# Fitting a nanobody to the charged helices of a plant kinase

A surface that mixes charged and oily side chains sets a binder two tasks: covering the hydrophobic patches and accommodating the charges beside them, which are costly to bury without a partner. The site explored here was such a surface, formed by helices and a connecting loop of a protein kinase domain-containing protein from Pentapetalae. All structures and outcomes below came from computer prediction, and none from an assay.

Target: MDTYSFGVVLIELVTGKEAVYKQDGEEVLLAEAVFSAMEGGNVEAKLGCLIEPNLQAKNKMEFALCIIKLSLACLLQEPESRPSMAEVVSSLLKIQLDVQRSEPFFWNGFV

Starting nanobody: QVQLQESGGGLVQPGGSLRLSCAASGRTFSDYDMSWFRQAPGKEREFVATARWSDGRTFYADSVQGRFTVSRDNAKNTVYLQMNSLKPEDTAVYYCAIGPFGGREFLYDYWGQGTQVTVSS

Predicted structure:
């Protein structure tokens, strides 16, 4: 699995949406919608419309934002700007460690 | 608490050199990208240079290629920007930024307060 394909999987998981989905009768490219939300104003409101509702609980929202940033890094248009899979794994481990230190109950829920 | 502190800015004549430093504290950043951005008055903040953690590669904006050199010292948790052949258009506030992935501004988790660089006669 290459980095771009992994980015698609991550962004679909965090949003609960498909890479191409319909909204108000129009096809929407999920990655473009999320890029737009992160680069424009009202980031919290826009992400609230995109992130899977079950991940928007206070103790999970920080995790969702970290995963969103990782997924968007994997989906950068220039392939040379994308992280390697080794960098992706390192970032996932950093996210896991940060959540364990901040929200021990959250990780106990995965055991 | 993570803090980034830039230093080394100042006033310099065209053609001169400056070396910026950004010391990070509060956690180790050896597996993070360390980058420089700058913002001139009335303009949007722009990318300058990055030092990647994973492979040691460096990348530069076209406007500084060949004149600026970014480097890092993981033992000191510090990123540097050597600026040579400075031009008036290099006048800006320079910010260091640290994140797991370089590129777009939203990918950086930590930002310094900035240091002023002024290039004028």
């Amino acid at each position: 699995m290459d980095t771009y394909s992994f980015g698609v999987v991550l962004i679909e998981l965090v949003t609960g949406k498909e890479a191409v989905y319909k909204q108000d009768g129009e096809e929407v490219l999920l990655a473009e919608a999320v890029f737009s939300a992160m680069e424009g104003g009202n980031v919290e409101a826009k992400l609230g419309c995109l992130i899977e509702p079950n991940l928007q609980a206070k103790n999970k929202m920080e995790f969702a934002l970290c995963i969103i940033k990782l997924s968007l890094a994997c989906l950068l248009q220039e392939p040379e700007s994308r992280p390697s899979m080794a960098e992706v794994v390192s970032s996932l481990l950093k996210i896991q460690l940060d959540v364990q230190r901040s929200e021990p109950f959250f990780w106990n829920g995965f055991v | 608490q993570v803090q980034l502190q830039e230093s080394g800015g100042g006033l310099v004549q065209p053609g001169g050199s400056l070396r910026l430093s950004c010391a990070a504290s509060g956690r180790t950043f050896s597996d993070y990208d360390m980058s420089w951005f700058r913002q001139a008055p009335g303009k949007e903040r722009e990318f300058v240079a990055t030092a990647r953690w994973s492979d040691g590669r460096t990348f530069y904006a076209d406007s500084v290629q060949g004149r600026f050199t970014v480097s890092r010292d993981n033992a000191k948790n510090t990123v540097y920007l050597q600026m040579n052949s400075l031009k008036p258009e290099d006048t800006a506030v320079y910010y260091c930024a640290i994140g797991p992935f370089g590129g777009r501004e939203f990918l950086y988790d930590y930002w310094g307060q900035g240091t002023q660089v002024t290039v004028s006669s």

Residues are numbered sequentially along each chain, without an antibody numbering scheme. Every substitution was in the nanobody, and each variant was built on and compared with the reference, the best design up to that point.

In the starting model, the nanobody's CDR1 loop met target Lys94 and CDR2 gathered around target Glu87. CDR3 covered a hydrophobic patch flanked by target Glu39 and Lys69.

## R27S and R52M

Arg27 in CDR1 formed a salt bridge with target Asp98 but lay near the like charge of target Arg101. Arg52 in CDR2 paired with target Glu87. Replacing both was expected to help, and this variant became the reference.

Ser27 made no lasting contact, while Met52 rested against target Ser81. Nanobody Arg57 now paired with Glu87 and hydrogen-bonded to the backbone of target Arg82. Nanobody Phe59 reached target Glu78, and nanobody Asp109 lost its salt bridge to target Lys69. Arg57 may have been the better-placed partner for Glu87, though this variant could not separate the two substitutions.

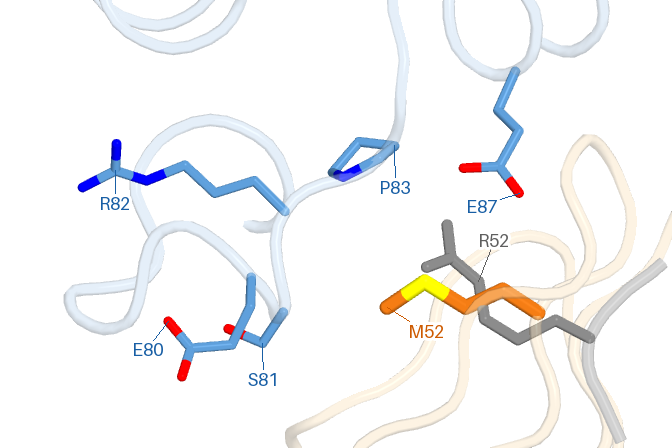
R52M near target Glu80, Ser81, Arg82, Pro83 and Glu87, with the old side chain gray, the new one orange and target residues blue. Only one of the repeated predictions is pictured each time, with dashes for its possible hydrogen bonds; the description keeps to bonds found in a majority of the models.

## D31N, S54Y and F106W

Asp31 in CDR1 held target Lys94 through a salt bridge and a backbone hydrogen bond, and Ser54 in CDR2 hydrogen-bonded to target Glu87. Phe106 in CDR3 nestled among target Phe35, Met38, Glu39 and Leu72. Together, the substitutions were expected to hurt badly. The nanobody could not be placed reliably, so no single change could be blamed.

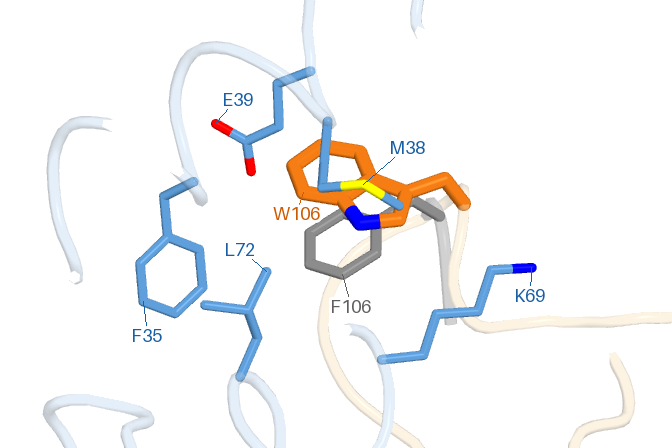
F106W, laid onto the reference pose, with target Phe35, Met38, Glu39, Lys69 and Leu72.

## S54Y and E105D

Ser54 offered its hydroxyl to target Glu87, whereas Glu105 in CDR3 had no persistent partner. This pair was also expected to hurt greatly. Its binding position was uncertain, leaving open whether the added ring or the shorter acid was responsible.

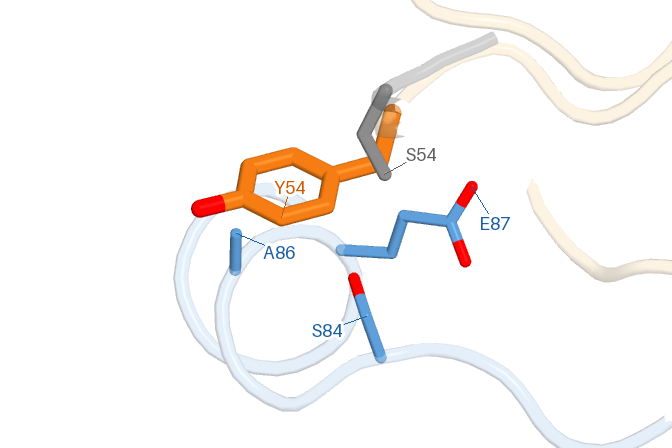
S54Y, superimposed on the reference pose, beside target Ser84, Ala86 and Glu87.

## Y32I, F101M and F106Y

Tyr32 in CDR1 only grazed target Lys94. Phe101 in CDR3 lay against target Leu70, Ala73, Pro83 and Ser91, and Phe106 occupied the patch around target Phe35. Changing all three rings was expected to hurt severely, and no dependable complex emerged. Flexible methionine may have filled the space less well than Phe101, but none of these substitutions was isolated.

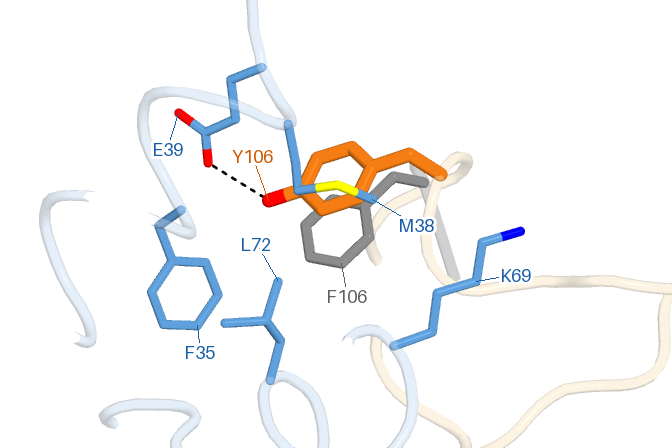
F106Y among target Phe35, Met38, Glu39, Lys69 and Leu72.

## Y108M

Tyr108 in CDR3 had no sustained contact with the target. Methionine here was expected to help, and the variant became the reference.

Met108 likewise stayed clear of the target, and nanobody Phe59 lost touch with target Glu78. The contacts did not explain the gain, although an indirect effect on the loop's shape was possible.

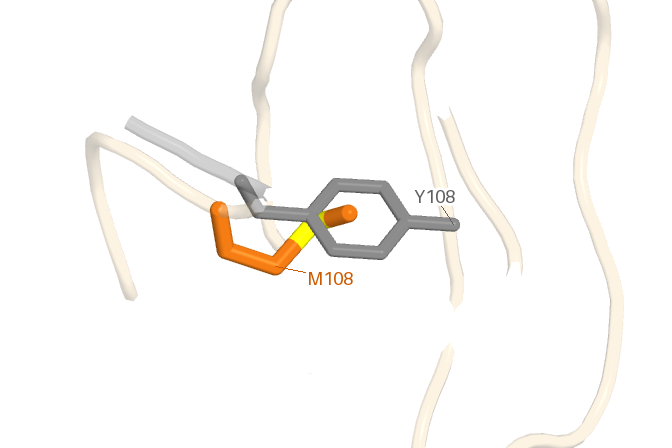
Y108M, with no target residue near enough to draw.

## S54Y

Ser54 sat against target Glu87 and hydrogen-bonded to it. On its own, tyrosine was expected to hurt considerably.

The ring lay over target Ala86, Glu87 and Ser90, but the hydrogen bond was gone. Nanobody Arg57 gained a bond to the backbone of target Glu80. In CDR3, Phe106 gained contact with target Val43, while it and Arg104 both lost target Glu39. In this setting, the larger residue apparently traded away useful polar contacts.

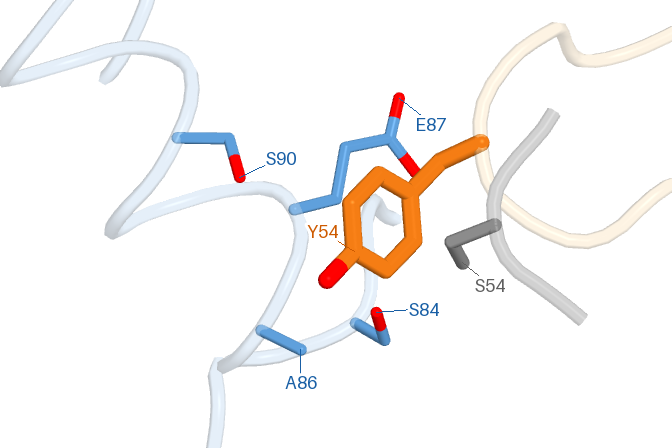
S54Y beside target Ser84, Ala86, Glu87 and Ser90.

## F106W

Phe106 touched target Phe35, Met38, Glu39 and Leu72. Enlarging this ring alone was expected to hurt by a wide margin.

Trp106 kept Phe35, Met38 and Leu72 and added contact with target Lys69, including a backbone hydrogen bond. However, it lost Glu39, and nanobody Arg104 slipped off Phe35. The indole may have sat awkwardly in this reference, though the contacts hardly accounted for so large a penalty.

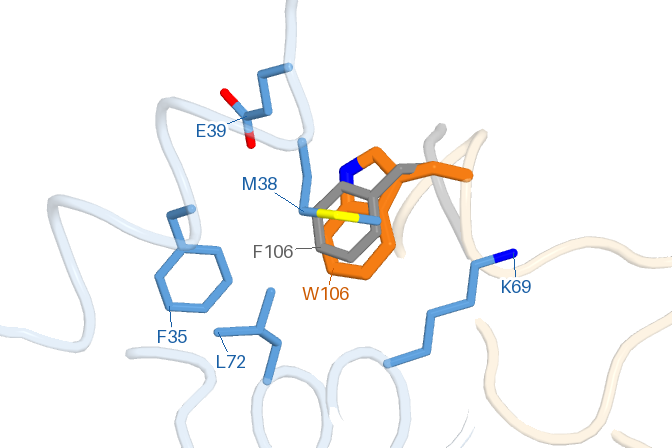
F106W with target Phe35, Met38, Glu39, Lys69 and Leu72.

## D31N

Asp31 engaged target Lys94 through charge, packing and a backbone hydrogen bond. Its neutral counterpart, asparagine, was expected to hurt substantially.

Asn31 lost Lys94 and merely brushed target Ser90, while nanobody Arg104 left target Phe35. Because the two side chains are similar in shape, the missing negative charge was the likely cause.

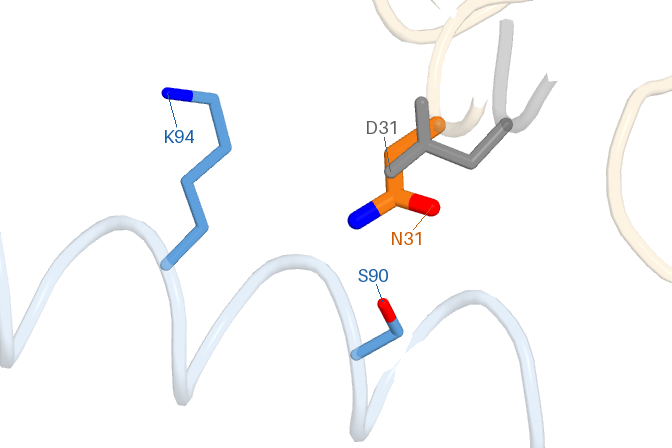
D31N near target Ser90 and Lys94.

## F59S

Phe59 in CDR2 leaned on Glu80 and Ser81 of the target loop. The expectation was that serine would hurt heavily.

Ser59 still touched Glu80 and formed a hydrogen bond with Ser81, but nanobody Phe106 lost target Glu39. A hydrogen bond that competes with water probably could not replace the ring's broad surface.

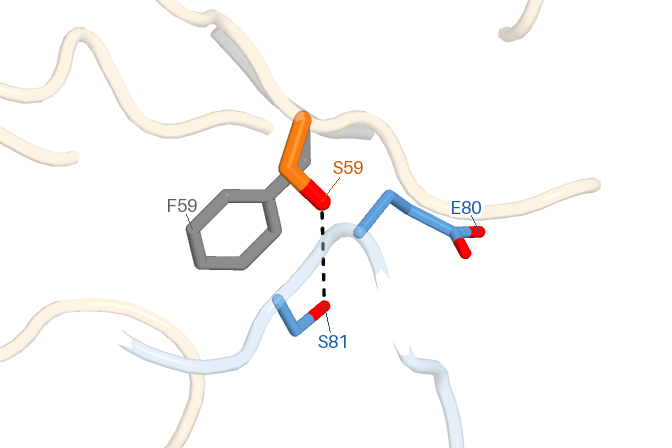
F59S beside target Glu80 and Ser81.

## S54A and F106L

Ser54 bonded to target Glu87, and Phe106 covered the patch around target Met38 and Leu72. Shrinking both was expected to hurt sharply, and the model settled on no trustworthy arrangement. Losing the hydroxyl, the aromatic surface or both could have been the reason.

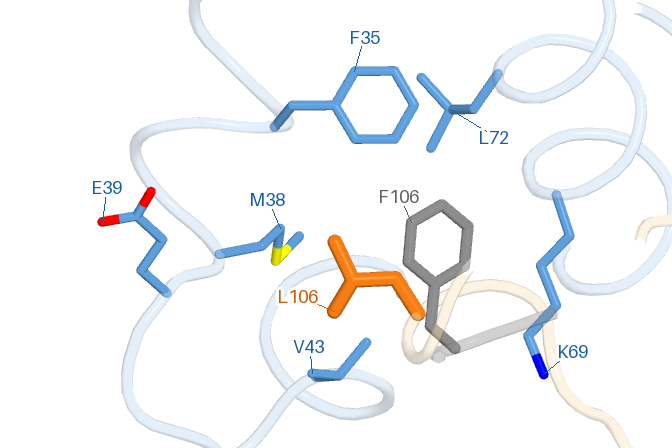
F106L among target Phe35, Met38, Glu39, Val43, Lys69 and Leu72.

## S54Y and F106W

This variant enlarged the same two residues, Ser54 at target Glu87 and Phe106 at the Phe35 patch. The combination was expected to hurt badly, and its placement was unresolved. Each substitution had been unfavorable alone, and neither compensated for the other.

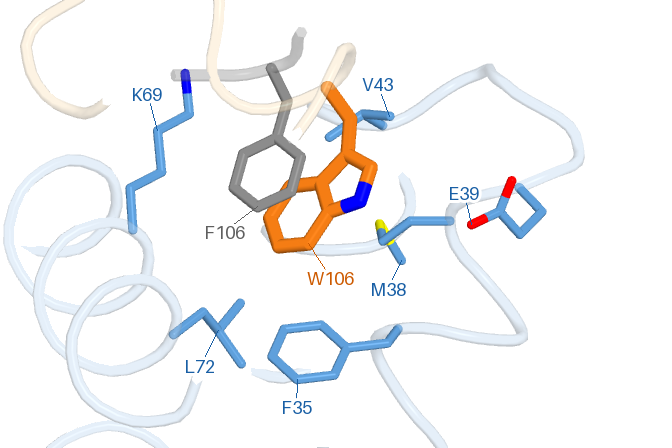
F106W with target Phe35, Met38, Glu39, Val43, Lys69 and Leu72.

## R57K

Arg57 in CDR2 linked the charge of target Glu87 to the backbone of target Arg82. Lysine, despite keeping the positive charge, was expected to hurt greatly.

No reliable pose remained. Arginine's flat guanidinium group can donate hydrogen bonds across a wider span than lysine's amine, which may have let it serve both partners.

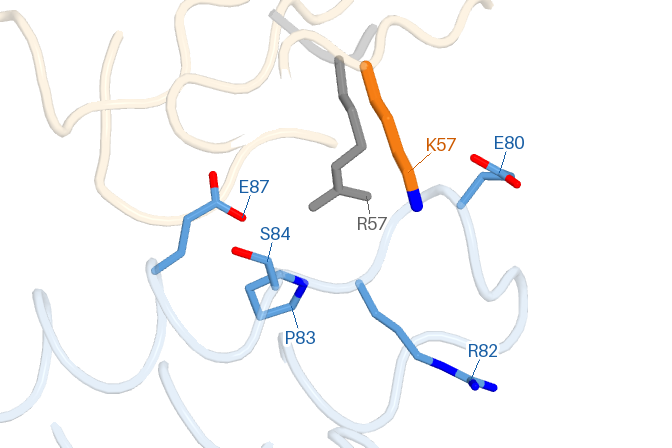
R57K near target Glu80, Arg82, Pro83, Ser84 and Glu87.

## M52R

Met52 made only light contact with target Glu80, Arg82, Pro83 and Glu87. Restoring the original arginine was expected to hurt markedly.

Arg52 regained its salt bridge to Glu87, but nanobody Phe59 lost target Ser81 and nanobody Arg104 lost target Phe35. A second cation may have crowded the space near Arg57. This reversal isolated position 52 and supported methionine's role in the earlier gain.

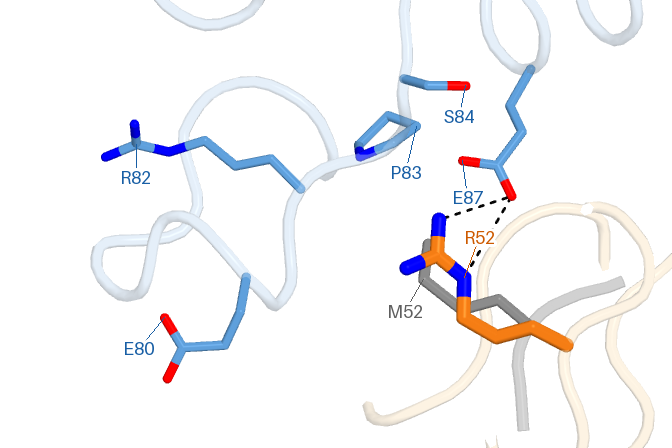
M52R near target Glu80, Arg82, Pro83, Ser84 and Glu87.

## D33S, S54Y and F106W

Asp33 in CDR1 lay close to the like charge of target Glu87. Ser54 hydrogen-bonded to that glutamate, and Phe106 touched target Phe35, Met38, Glu39 and Leu72. The three substitutions together were expected to help, and all were carried into the new reference.

Ser33 had no regular target contact. Tyr54 lay against target Ala86 and Glu87, both it and nanobody Trp53 made backbone hydrogen bonds with Glu87, and nanobody Met52 settled against that residue. Nanobody Arg57 added a bond to the backbone of target Glu80. Trp106 kept the old ring's contacts, hydrogen-bonded to Glu39 and gained target Lys69 through packing and a backbone hydrogen bond. Nanobody Arg104 lost Phe35.

Only D33S separated this variant from the unfavorable S54Y and F106W pair. Relieving repulsion with Glu87 plausibly allowed a fit that accommodated both larger rings. D33S was never tried alone, so the rings' own contribution remained unknown.

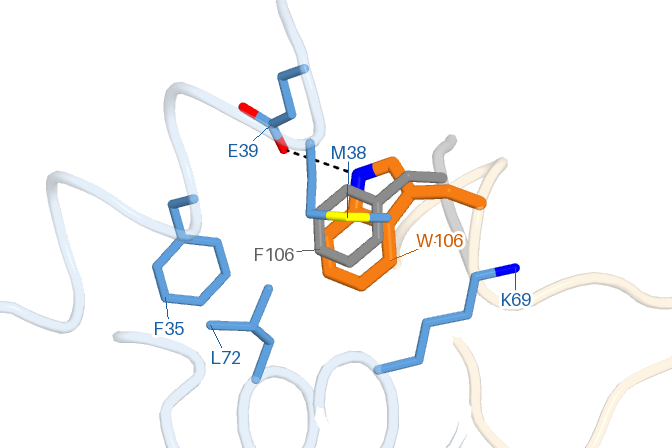
F106W among target Phe35, Met38, Glu39, Lys69 and Leu72.

## Y54L

Tyr54 covered target Ala86 and Glu87 and shared a backbone hydrogen bond with the latter. Leucine was expected to hurt.

Leu54 touched both residues, and nanobody Phe101 gained contact with Glu87. Yet the backbone hydrogen bonds from positions 53 and 54 to Glu87 disappeared, as did the one between nanobody Asp31 and target Lys94. With Ser33 present, tyrosine seemed to seat the loops better.

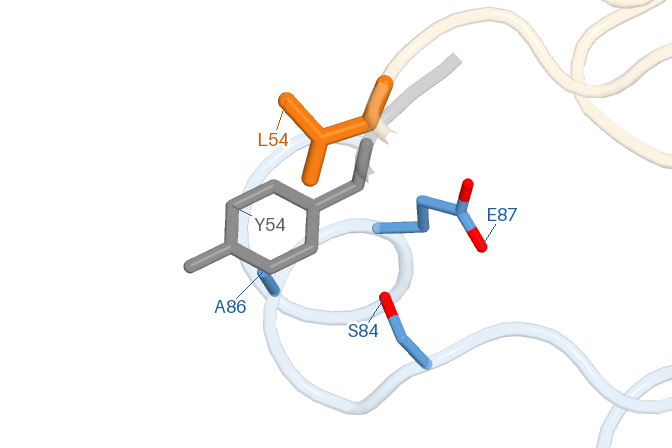
Y54L beside target Ser84, Ala86 and Glu87.

## D31G and R57S

Asp31 paired with target Lys94. Arg57 paired with target Glu87 and bonded to the backbones of target Glu80 and Arg82. Removing both charges was expected to hurt severely. The complex could not be modelled with confidence, plausibly because two anchors had gone at once.

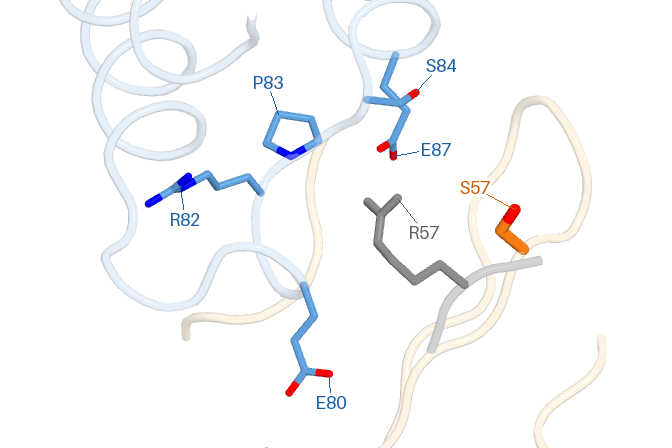
R57S near target Glu80, Arg82, Pro83, Ser84 and Glu87.

## D31G

Here only Asp31, with its salt bridge and backbone hydrogen bond to target Lys94, was replaced. Glycine was expected to hurt, though less than when combined with R57S.

Gly31 just skimmed target Ser90. Nanobody Trp53 lost its backbone hydrogen bond with target Glu87, while nanobody Phe101 came into contact with that glutamate. As with asparagine, leaving Lys94 without its acidic partner was the likely cost.

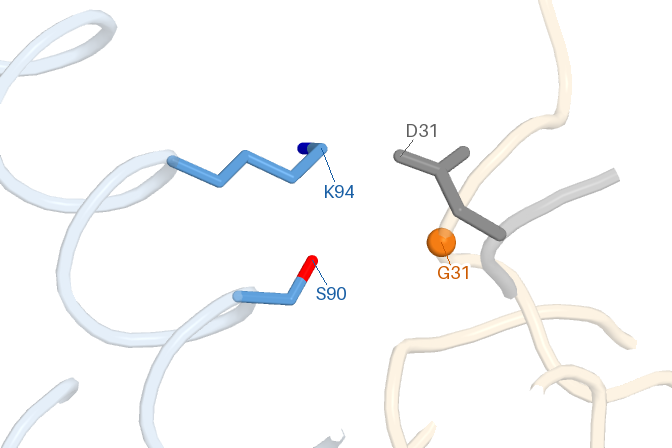
D31G near target Ser90 and Lys94.

## Y54I and R57L

Tyr54 rested on target Ala86 and Glu87, while Arg57 tied Glu87 to the backbone of the target loop. Aliphatic residues at both positions were expected to hurt greatly, and no credible pose was found. Leucine could not reproduce arginine's polar bonds, but its share of the penalty could not be separated from isoleucine's.

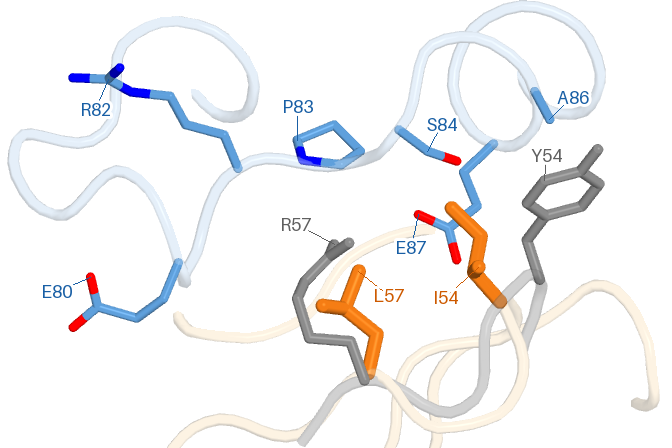
R57L and Y54I, laid onto the reference pose, with target Glu80, Arg82, Pro83, Ser84, Ala86 and Glu87.

## The resulting design

The best design carried R27S, D33S, R52M, S54Y, F106W and Y108M. Its interface was confidently modelled, and it was predicted to bind far better than the starting nanobody.

Final nanobody: QVQLQESGGGLVQPGGSLRLSCAASGSTFSDYSMSWFRQAPGKEREFVATAMWYDGRTFYADSVQGRFTVSRDNAKNTVYLQMNSLKPEDTAVYYCAIGPFGGREWLMDYWGQGTQVTVSS

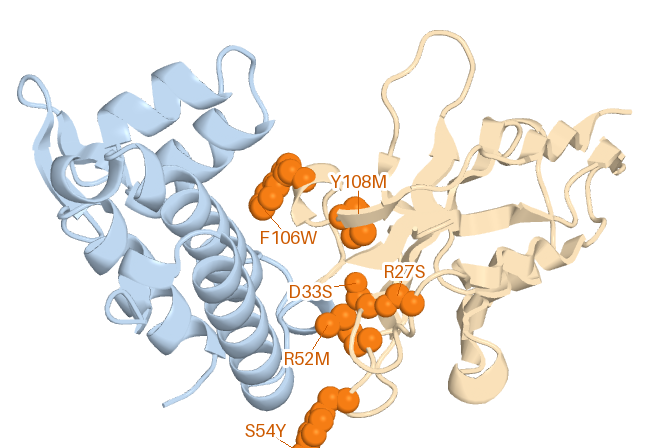
The whole final complex, with the target pale blue, the nanobody pale orange and side chains that differ from the start as orange spheres.

## What the predictions favored at this site

Around target Glu87, the predictions favored arginine at nanobody position 57, where it also reached the loop backbone, and neutral methionine at 52. They favored aspartate at 31 opposite target Lys94, and phenylalanine at 59 over target Glu80 and Ser81.

In CDR3, Phe101 and Leu107 covered the surface around target Ala73, Arg104 paired with target Glu39, and an aromatic residue at 106 filled the patch of target Phe35, Met38 and Leu72. Of these positions, only 106 was varied alone. Tryptophan there and tyrosine at 54 were favored only in company with serine at 33. Methionine was preferred at 108 for no evident reason.

The predictions argued against neutralizing Asp31, replacing Arg57 even with lysine, shrinking Phe59 to serine and restoring arginine at 52. Above all, they disfavored enlarging positions 54 and 106 while Asp33 still faced the like charge of target Glu87.